Mutating an antibody Fv against a DUF3331 protein

The surface covered by this antibody was a helix near the C terminus of a DUF3331 domain-containing protein from Burkholderiaceae, together with the tail beyond it and neighbouring stretches of strand and loop. Every structure and every effect on binding here was a computational judgement of a predicted interface, not a measurement.

The target sequence was: MLTEACRSGNATTQAPVVRVVEVSDDHLLVRWVEPGKCHYGEQKWRLGVASRNGYCVLSNRRIGRGEPAYRPTGRPRPRNYVAMIAVTAIEALYMAVARQID

The starting antibody was: VH: EVQLLESGGGLEQPGGSLRLSCVVSGFTISDTDSNWVRQAPGKGLEWVAIISPLLKRIYHADSVKGRFTISRDDSKNTLFLQMNNLRAEDTAVYYCTTVLPGKNKLTLSFWGQGTLVTVSS VL: DIVMTQSPLSLPVSPGEPASISCRSTQSLELQGINVLDWYLQKPGQSPQLLIYLASNLASGVPDRFSGSGSGTYFTLKISRVEAEDFGVYYCVQAFDLHKTFGQGTKLEIK

Numbering ran sequentially along each chain, not by an antibody scheme. I will label antibody residues heavy or light; all others belong to the target. At the start, heavy CDR2 lay against target Glu91 and Met95, while heavy CDR3 reached Arg99 and Asp102. Light CDR1 spanned the helix and the adjoining Val20 and Leu58, and light Asp38 formed a salt bridge with Arg99. Each mutant was made from, and compared with, the best design so far, which I call the parent.

1. With light Phe96Val, predicted binding came out stronger than for the parent. Both side chains at this CDR3 position rested against target Ser59, so the differences lay elsewhere. Heavy Ser52 gained a hydrogen bond to Glu91, heavy Tyr59 met Thr88 and light Asp97 met Arg61, although heavy Leu54 left Met95. Removing the bulky ring may have let the neighbouring loops settle closer. This mutant became the parent.

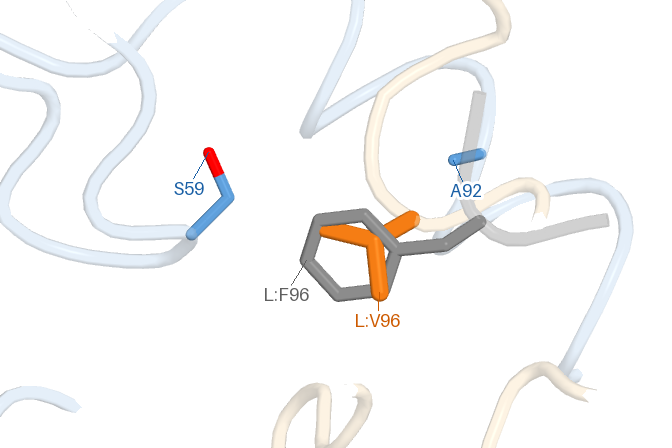
Light Phe96Val near target Ser59 and Ala92, with the old side chain gray, the new one orange and target residues blue. Throughout, dashed lines are the polar contacts of just the one model drawn; the text counts only contacts that most of the models share.

2. For light Leu54Trp + light Asp97Ile, computed binding to the target was far lower. In the parent, light Leu54 in CDR2 lay against Arg99 and Gln100, and light Asp97 in CDR3 made a salt bridge to Arg61 and a backbone hydrogen bond to Thr88. The mutant could not be placed reliably, leaving no new contacts to inspect. The lost charge or crowding by tryptophan could have been responsible.

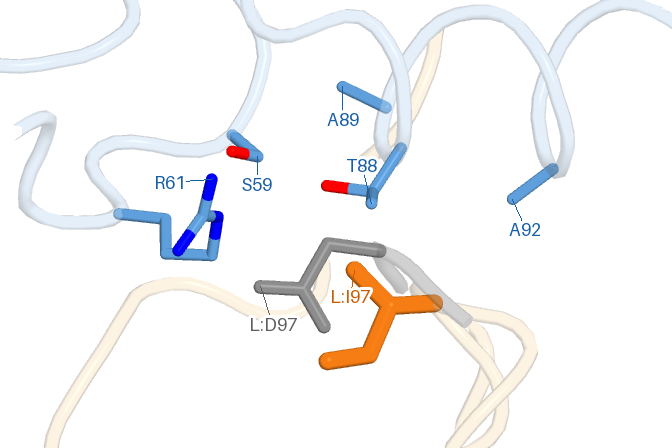
Light Asp97Ile with target Ser59, Arg61 and Thr88.

3. Heavy Arg57Lys + light Asp97Asn, when compared with the parent, produced much looser predicted binding. Heavy Arg57 in CDR2 had touched target Pro68, and light Asp97 had paired with Arg61. Again, no dependable pose emerged. Both changes looked conservative, but lysine kept its position's charge whereas asparagine did not, which made the salt bridge the likelier suspect.

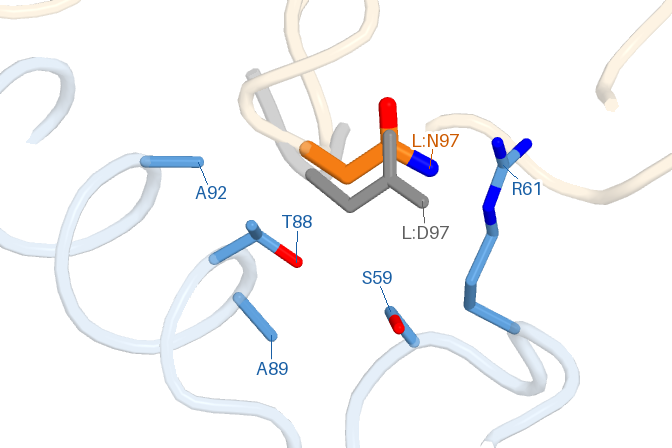
Light Asp97Asn laid onto the parent's pose, beside target Ser59, Arg61 and Thr88.

4. Once light Ala95Gly was introduced, the modelled interaction persisted essentially unaltered. This CDR3 alanine only grazed target Ala92, and glycine did the same. The methyl group apparently contributed little, and the parent was kept.

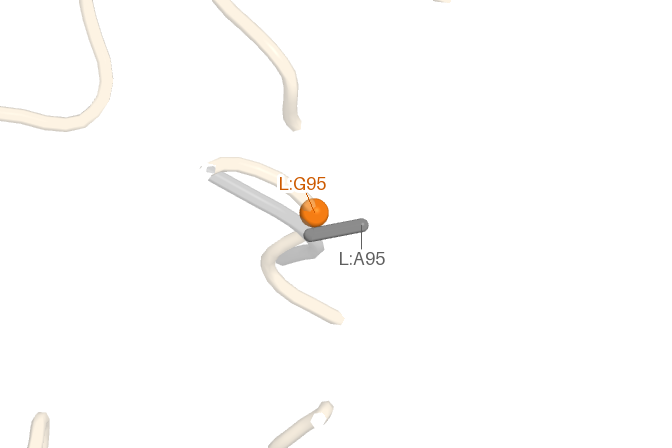
Light Ala95Gly, with no target residue close enough to be drawn.

5. With light Leu98Met + light His99Tyr, binding was predicted to be stronger than for the parent. These CDR3 neighbours kept their partners: methionine lay against target Thr88, Glu91 and Ala92, and tyrosine against Arg61. Heavy Tyr59 gained contact with Glu91, while light Val96 left Ser59 and light Asp97 stopped packing against Thr88. Flexible methionine may have fitted the helix better, or the larger ring may have suited arginine, but neither was tested alone. Both were carried forward.

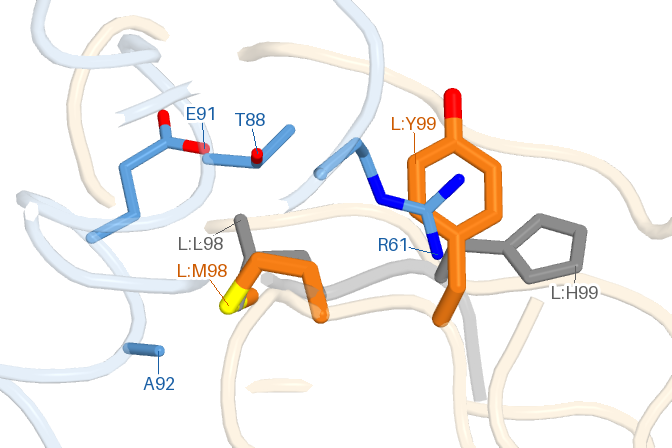
Light Leu98Met + light His99Tyr with target Arg61, Thr88, Glu91 and Ala92.

6. For heavy Lys103Pro + light Gln32Met, predicted binding was lower. The heavy CDR3 position merely exchanged a glancing contact with target Asp102 for one with Ala98. In light CDR1, glutamine had touched Arg19, Val20 and Leu93 and hydrogen-bonded to the Val20 backbone. Methionine touched Val20, Val21 and Leu93 without that bond. The pose shifted, bringing heavy Leu54 and heavy Leu55 onto Met95 but breaking the hydrogen bond from light Gln27 to the Ser59 backbone. The new contacts perhaps could not replace those polar anchors.

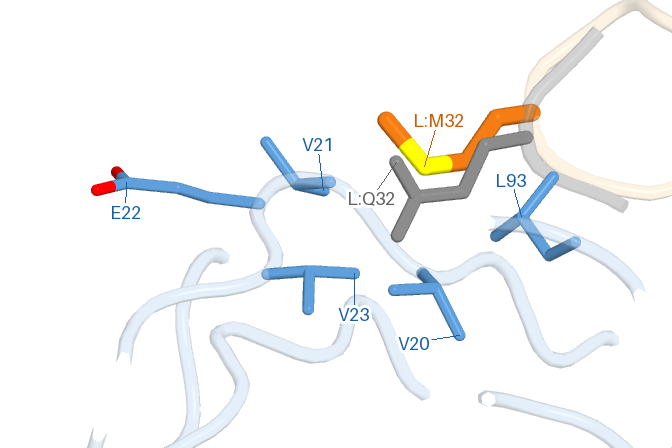
Light Gln32Met near target Val20, Val21 and Leu93, with the parent laid onto the new pose.

7. Heavy Leu55His + light Leu31Phe, set against the parent, gave far looser binding in the model. Heavy Leu55 in CDR2 had brushed target Val87 and Glu91, whereas histidine found no consistent partner. Light Leu31 in CDR1 had nestled among Leu58, Ala92 and Leu93; phenylalanine kept both leucines but traded Ala92 for Ala89. The ring may have been too bulky there, or histidine too polar for its site.

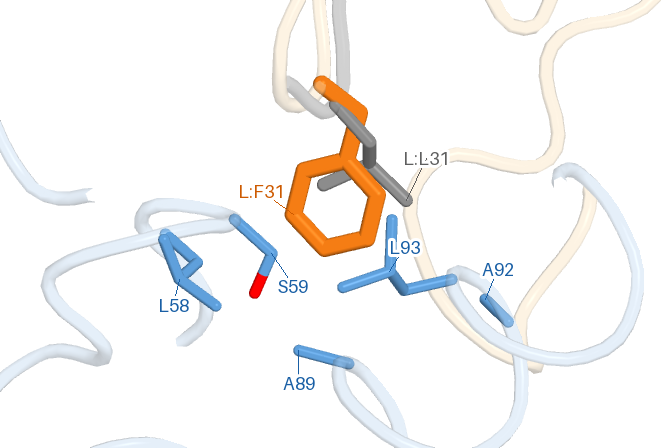
Light Leu31Phe with target Leu58, Ala89, Ala92 and Leu93.

8. Once heavy Thr107Tyr + light Asp97Thr were introduced, the predicted interaction weakened sharply. In heavy CDR3, tyrosine turned a marginal contact with target Arg99 into packing and a hydrogen bond. Light Thr97 still touched Arg61, but without the salt bridge. Nearby, light Tyr99 lost Arg61, light Met98 lost Ala92, and light Gln27 lost its bond to Ser59. The losses on the light chain seemed to outweigh the added heavy-chain contacts.

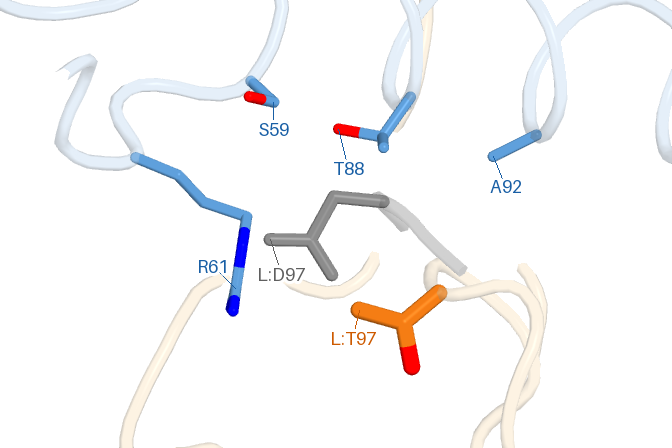
Light Asp97Thr with target Ser59, Arg61, Thr88 and Ala92.

9. With light Val36Thr, computed binding came out about equal to the parent's. Valine and threonine are similar in shape, and at this CDR1 position each only skimmed target Ala96, which probably explained why a hydroxyl was tolerated. New contacts from heavy Leu55 to Tyr94 and light Asp97 to Thr88 brought no clear benefit, and the mutation was not kept.

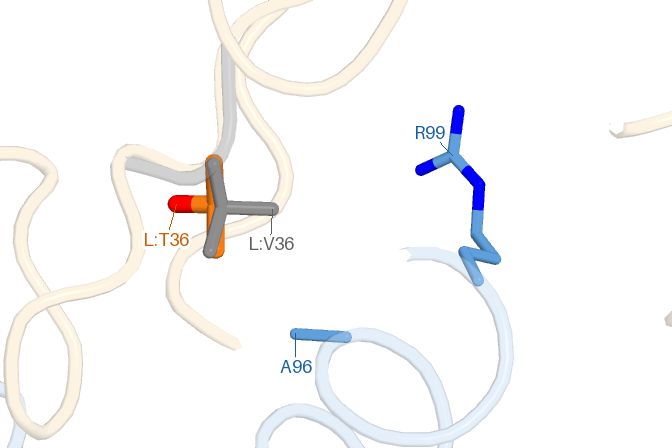
Light Val36Thr near target Ala96 and Arg99.

10. For heavy Asp33Tyr + heavy Leu55Phe, predicted binding held roughly steady. In heavy CDR1, tyrosine lay against target Met95 just as aspartate had. In heavy CDR2, phenylalanine made fuller contact with Val87 and Glu91, which leucine had scarcely reached. Either both effects were small or they cancelled, and the parent stayed.

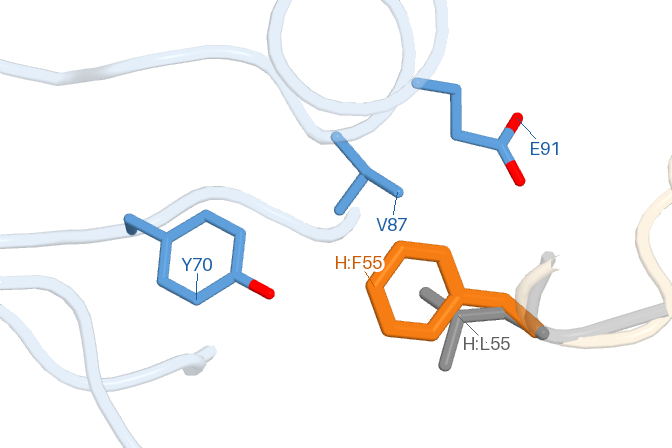
Heavy Leu55Phe with target Tyr70, Val87 and Glu91.

11. Light Ala95Gly + light Asp97Tyr, compared with the parent, produced much looser computed binding. Light Ala95 had only grazed target Ala92, while light Asp97 had held the salt bridge to Arg61. The mutant had no trustworthy pose. Because the glycine alone had been neutral in an earlier parent, this pointed more directly to the replacement of the aspartate, through lost charge, added bulk or both.

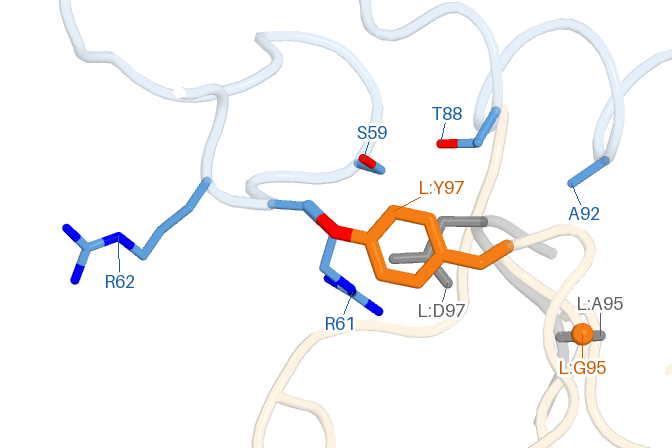
Light Ala95Gly + light Asp97Tyr with target Ser59, Arg61, Thr88 and Ala92.

12. Once heavy Leu55Phe + heavy Pro101Val were introduced, the modelled interaction strengthened. Where leucine had brushed target Val87 and Glu91, phenylalanine covered both and Ile90 as well. In heavy CDR3, valine kept proline's contact with Ala98 and added Arg99. Heavy Ser52 also settled against Glu91, and light Asp97 against Thr88. Broader packing at both ends of the helix was a plausible cause. The same phenylalanine had brought no gain in mutant 10, so valine or the combination may have mattered. Both mutations entered the parent.

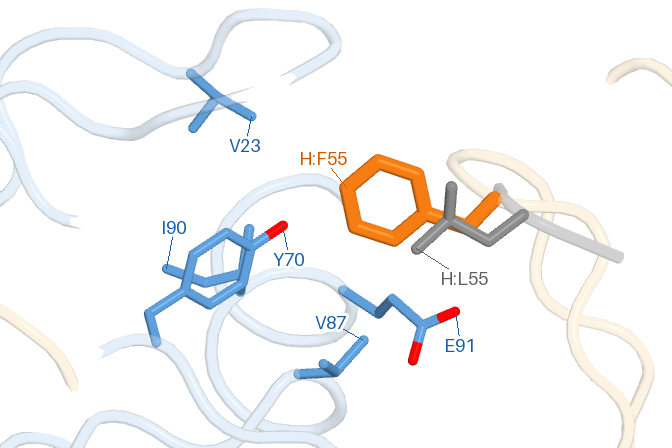
Heavy Leu55Phe with target Val87, Ile90 and Glu91.

13. With heavy Tyr59Ser + light Asp97Leu, predicted binding came out far weaker than for the parent. Heavy Tyr59 in CDR2 had lain across target Thr88 and Glu91, hydrogen-bonding to the latter; the short serine made no lasting contact. Light Leu97 touched Arg61 but lost the salt bridge and Thr88. Heavy Pro53 also came away from Tyr94 and Met95. Both chains gave up a polar anchor, so the cost could not be apportioned.

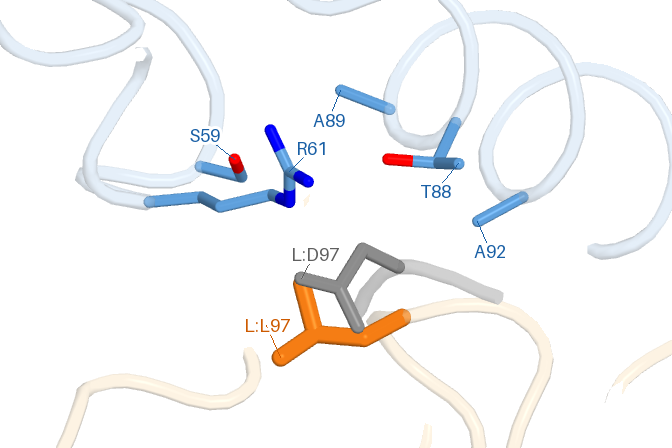
Light Asp97Leu with target Ser59, Arg61 and Thr88.

14. For light Ile34Leu + light Tyr99Phe, expected binding was about level. In light CDR1, leucine covered target Ala96, Val97 and Gln100 as isoleucine had, and in CDR3 phenylalanine stayed against Arg61. Light Met98 additionally reached Met95. This suggested that neither the exact branching nor the tyrosine hydroxyl was essential. The parent was retained.

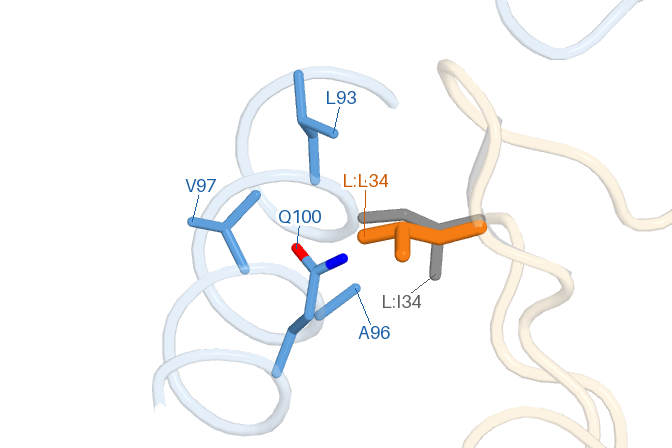
Light Ile34Leu with target Ala96, Val97 and Gln100.

15. Heavy Asp33Arg + light Ile34Ala, relative to the parent, gave far looser predicted binding. Heavy Arg33 still touched target Met95 but put a positive charge close to Arg99. Light Ala34 no longer reached Ala96 or Val97 and hardly met Gln100, and heavy Pro53 lost Tyr94. Charge repulsion and lost hydrophobic packing were both credible causes.

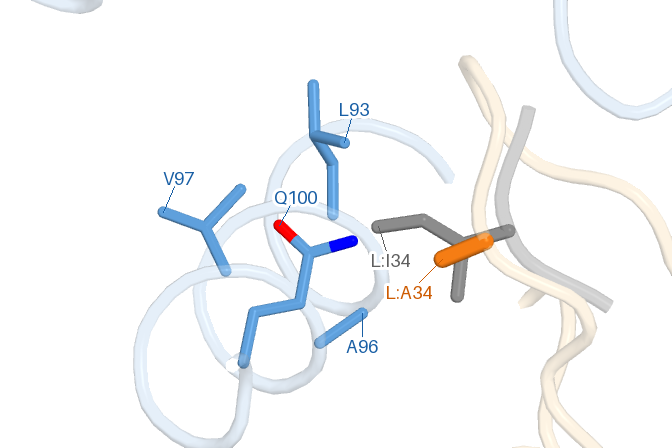
Light Ile34Ala with target Ala96, Val97 and Gln100.

16. Once heavy Leu54Pro + light Leu31Glu were introduced, the computed interaction weakened greatly. Heavy Leu54 in CDR2 had rested on target Ile90 and Tyr94, and light Leu31 on Leu58, Ser59, Ala92 and Leu93. The mutant's placement was too uncertain to read. Proline could have distorted its loop, and glutamate would have brought a charge into a largely nonpolar site.

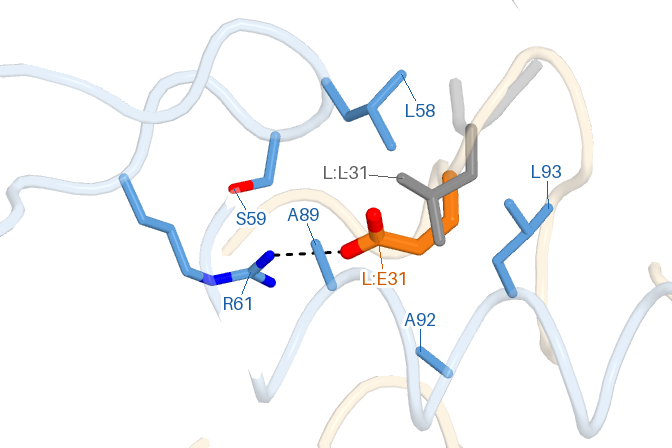
Light Leu31Glu with target Leu58, Ser59, Ala92 and Leu93.

17. With heavy Tyr59Glu + light Tyr99Ile, modelled binding came out weaker than for the parent. Heavy Glu59 kept target Thr88 and formed a salt bridge with Arg61, but gave up tyrosine's packing and hydrogen bond with Glu91. Light Ile99 only skimmed Arg61, where the ring had rested. Light CDR3 gained contacts with Ser59, while heavy Pro53 left Tyr94 and Met95. An extra salt bridge apparently did not compensate for removing the aromatic side chains.

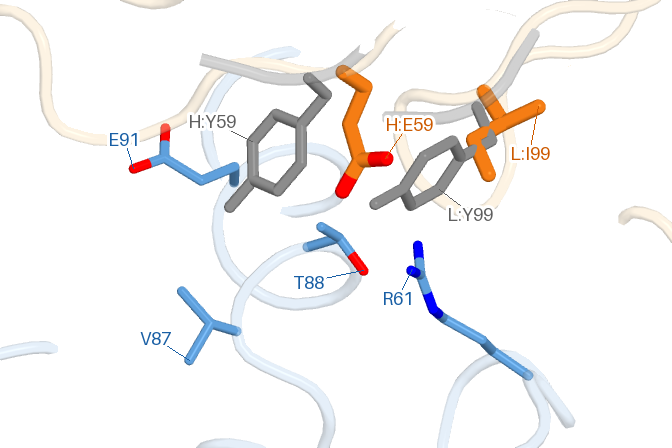
Heavy Tyr59Glu + light Tyr99Ile with target Arg61, Val87, Thr88 and Glu91.

The best design overall was mutant 12, carrying light Phe96Val + light Leu98Met + light His99Tyr + heavy Leu55Phe + heavy Pro101Val. Its predicted binding was far stronger than that of the starting antibody, and its interface was modelled with confidence.

Its sequence was: VH: EVQLLESGGGLEQPGGSLRLSCVVSGFTISDTDSNWVRQAPGKGLEWVAIISPLFKRIYHADSVKGRFTISRDDSKNTLFLQMNNLRAEDTAVYYCTTVLVGKNKLTLSFWGQGTLVTVSS VL: DIVMTQSPLSLPVSPGEPASISCRSTQSLELQGINVLDWYLQKPGQSPQLLIYLASNLASGVPDRFSGSGSGTYFTLKISRVEAEDFGVYYCVQAVDMYKTFGQGTKLEIK

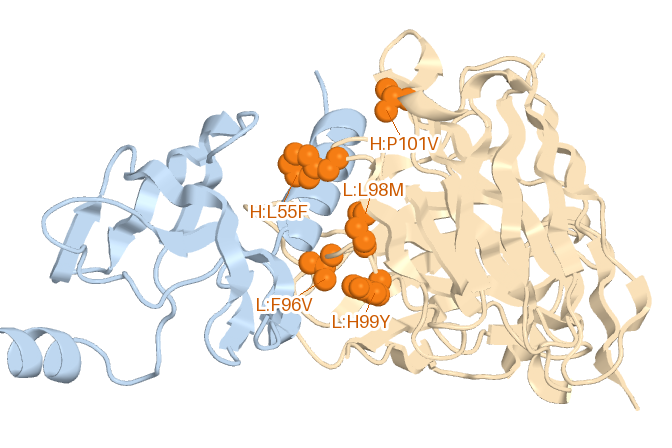
The whole final complex, with the target pale blue, the binder pale orange and side chains that differ from the start as orange spheres.

So what did this target want from a binder? In light CDR3, the predictions favored light Asp97 paired with target Arg61, beside an aromatic ring at light 99, valine over phenylalanine at light 96, and methionine at light 98 against the helix. In light CDR1 they favored medium-sized aliphatic side chains at positions 31 and 34, with light Gln27 and light Gln32 bonding to the target backbone. Light Asp38 and light Leu54 met Arg99.

On the heavy chain, the predictions favored nonpolar cover along the helix from heavy Pro53, heavy Leu54, heavy Phe55 and heavy Val101, with heavy Ser52 and heavy Tyr59 hydrogen-bonding to Glu91.

The clearest thing to avoid was replacing light Asp97, since every mutant that did so was predicted to bind far more weakly. The predictions also went against mutants with a ring or a charge at light 31, methionine at light 32, alanine at light 34, a positive charge near target Arg99, proline at heavy 54, or no ring at heavy 59. Each of those changes came with a second mutation, so their individual costs remained inferences.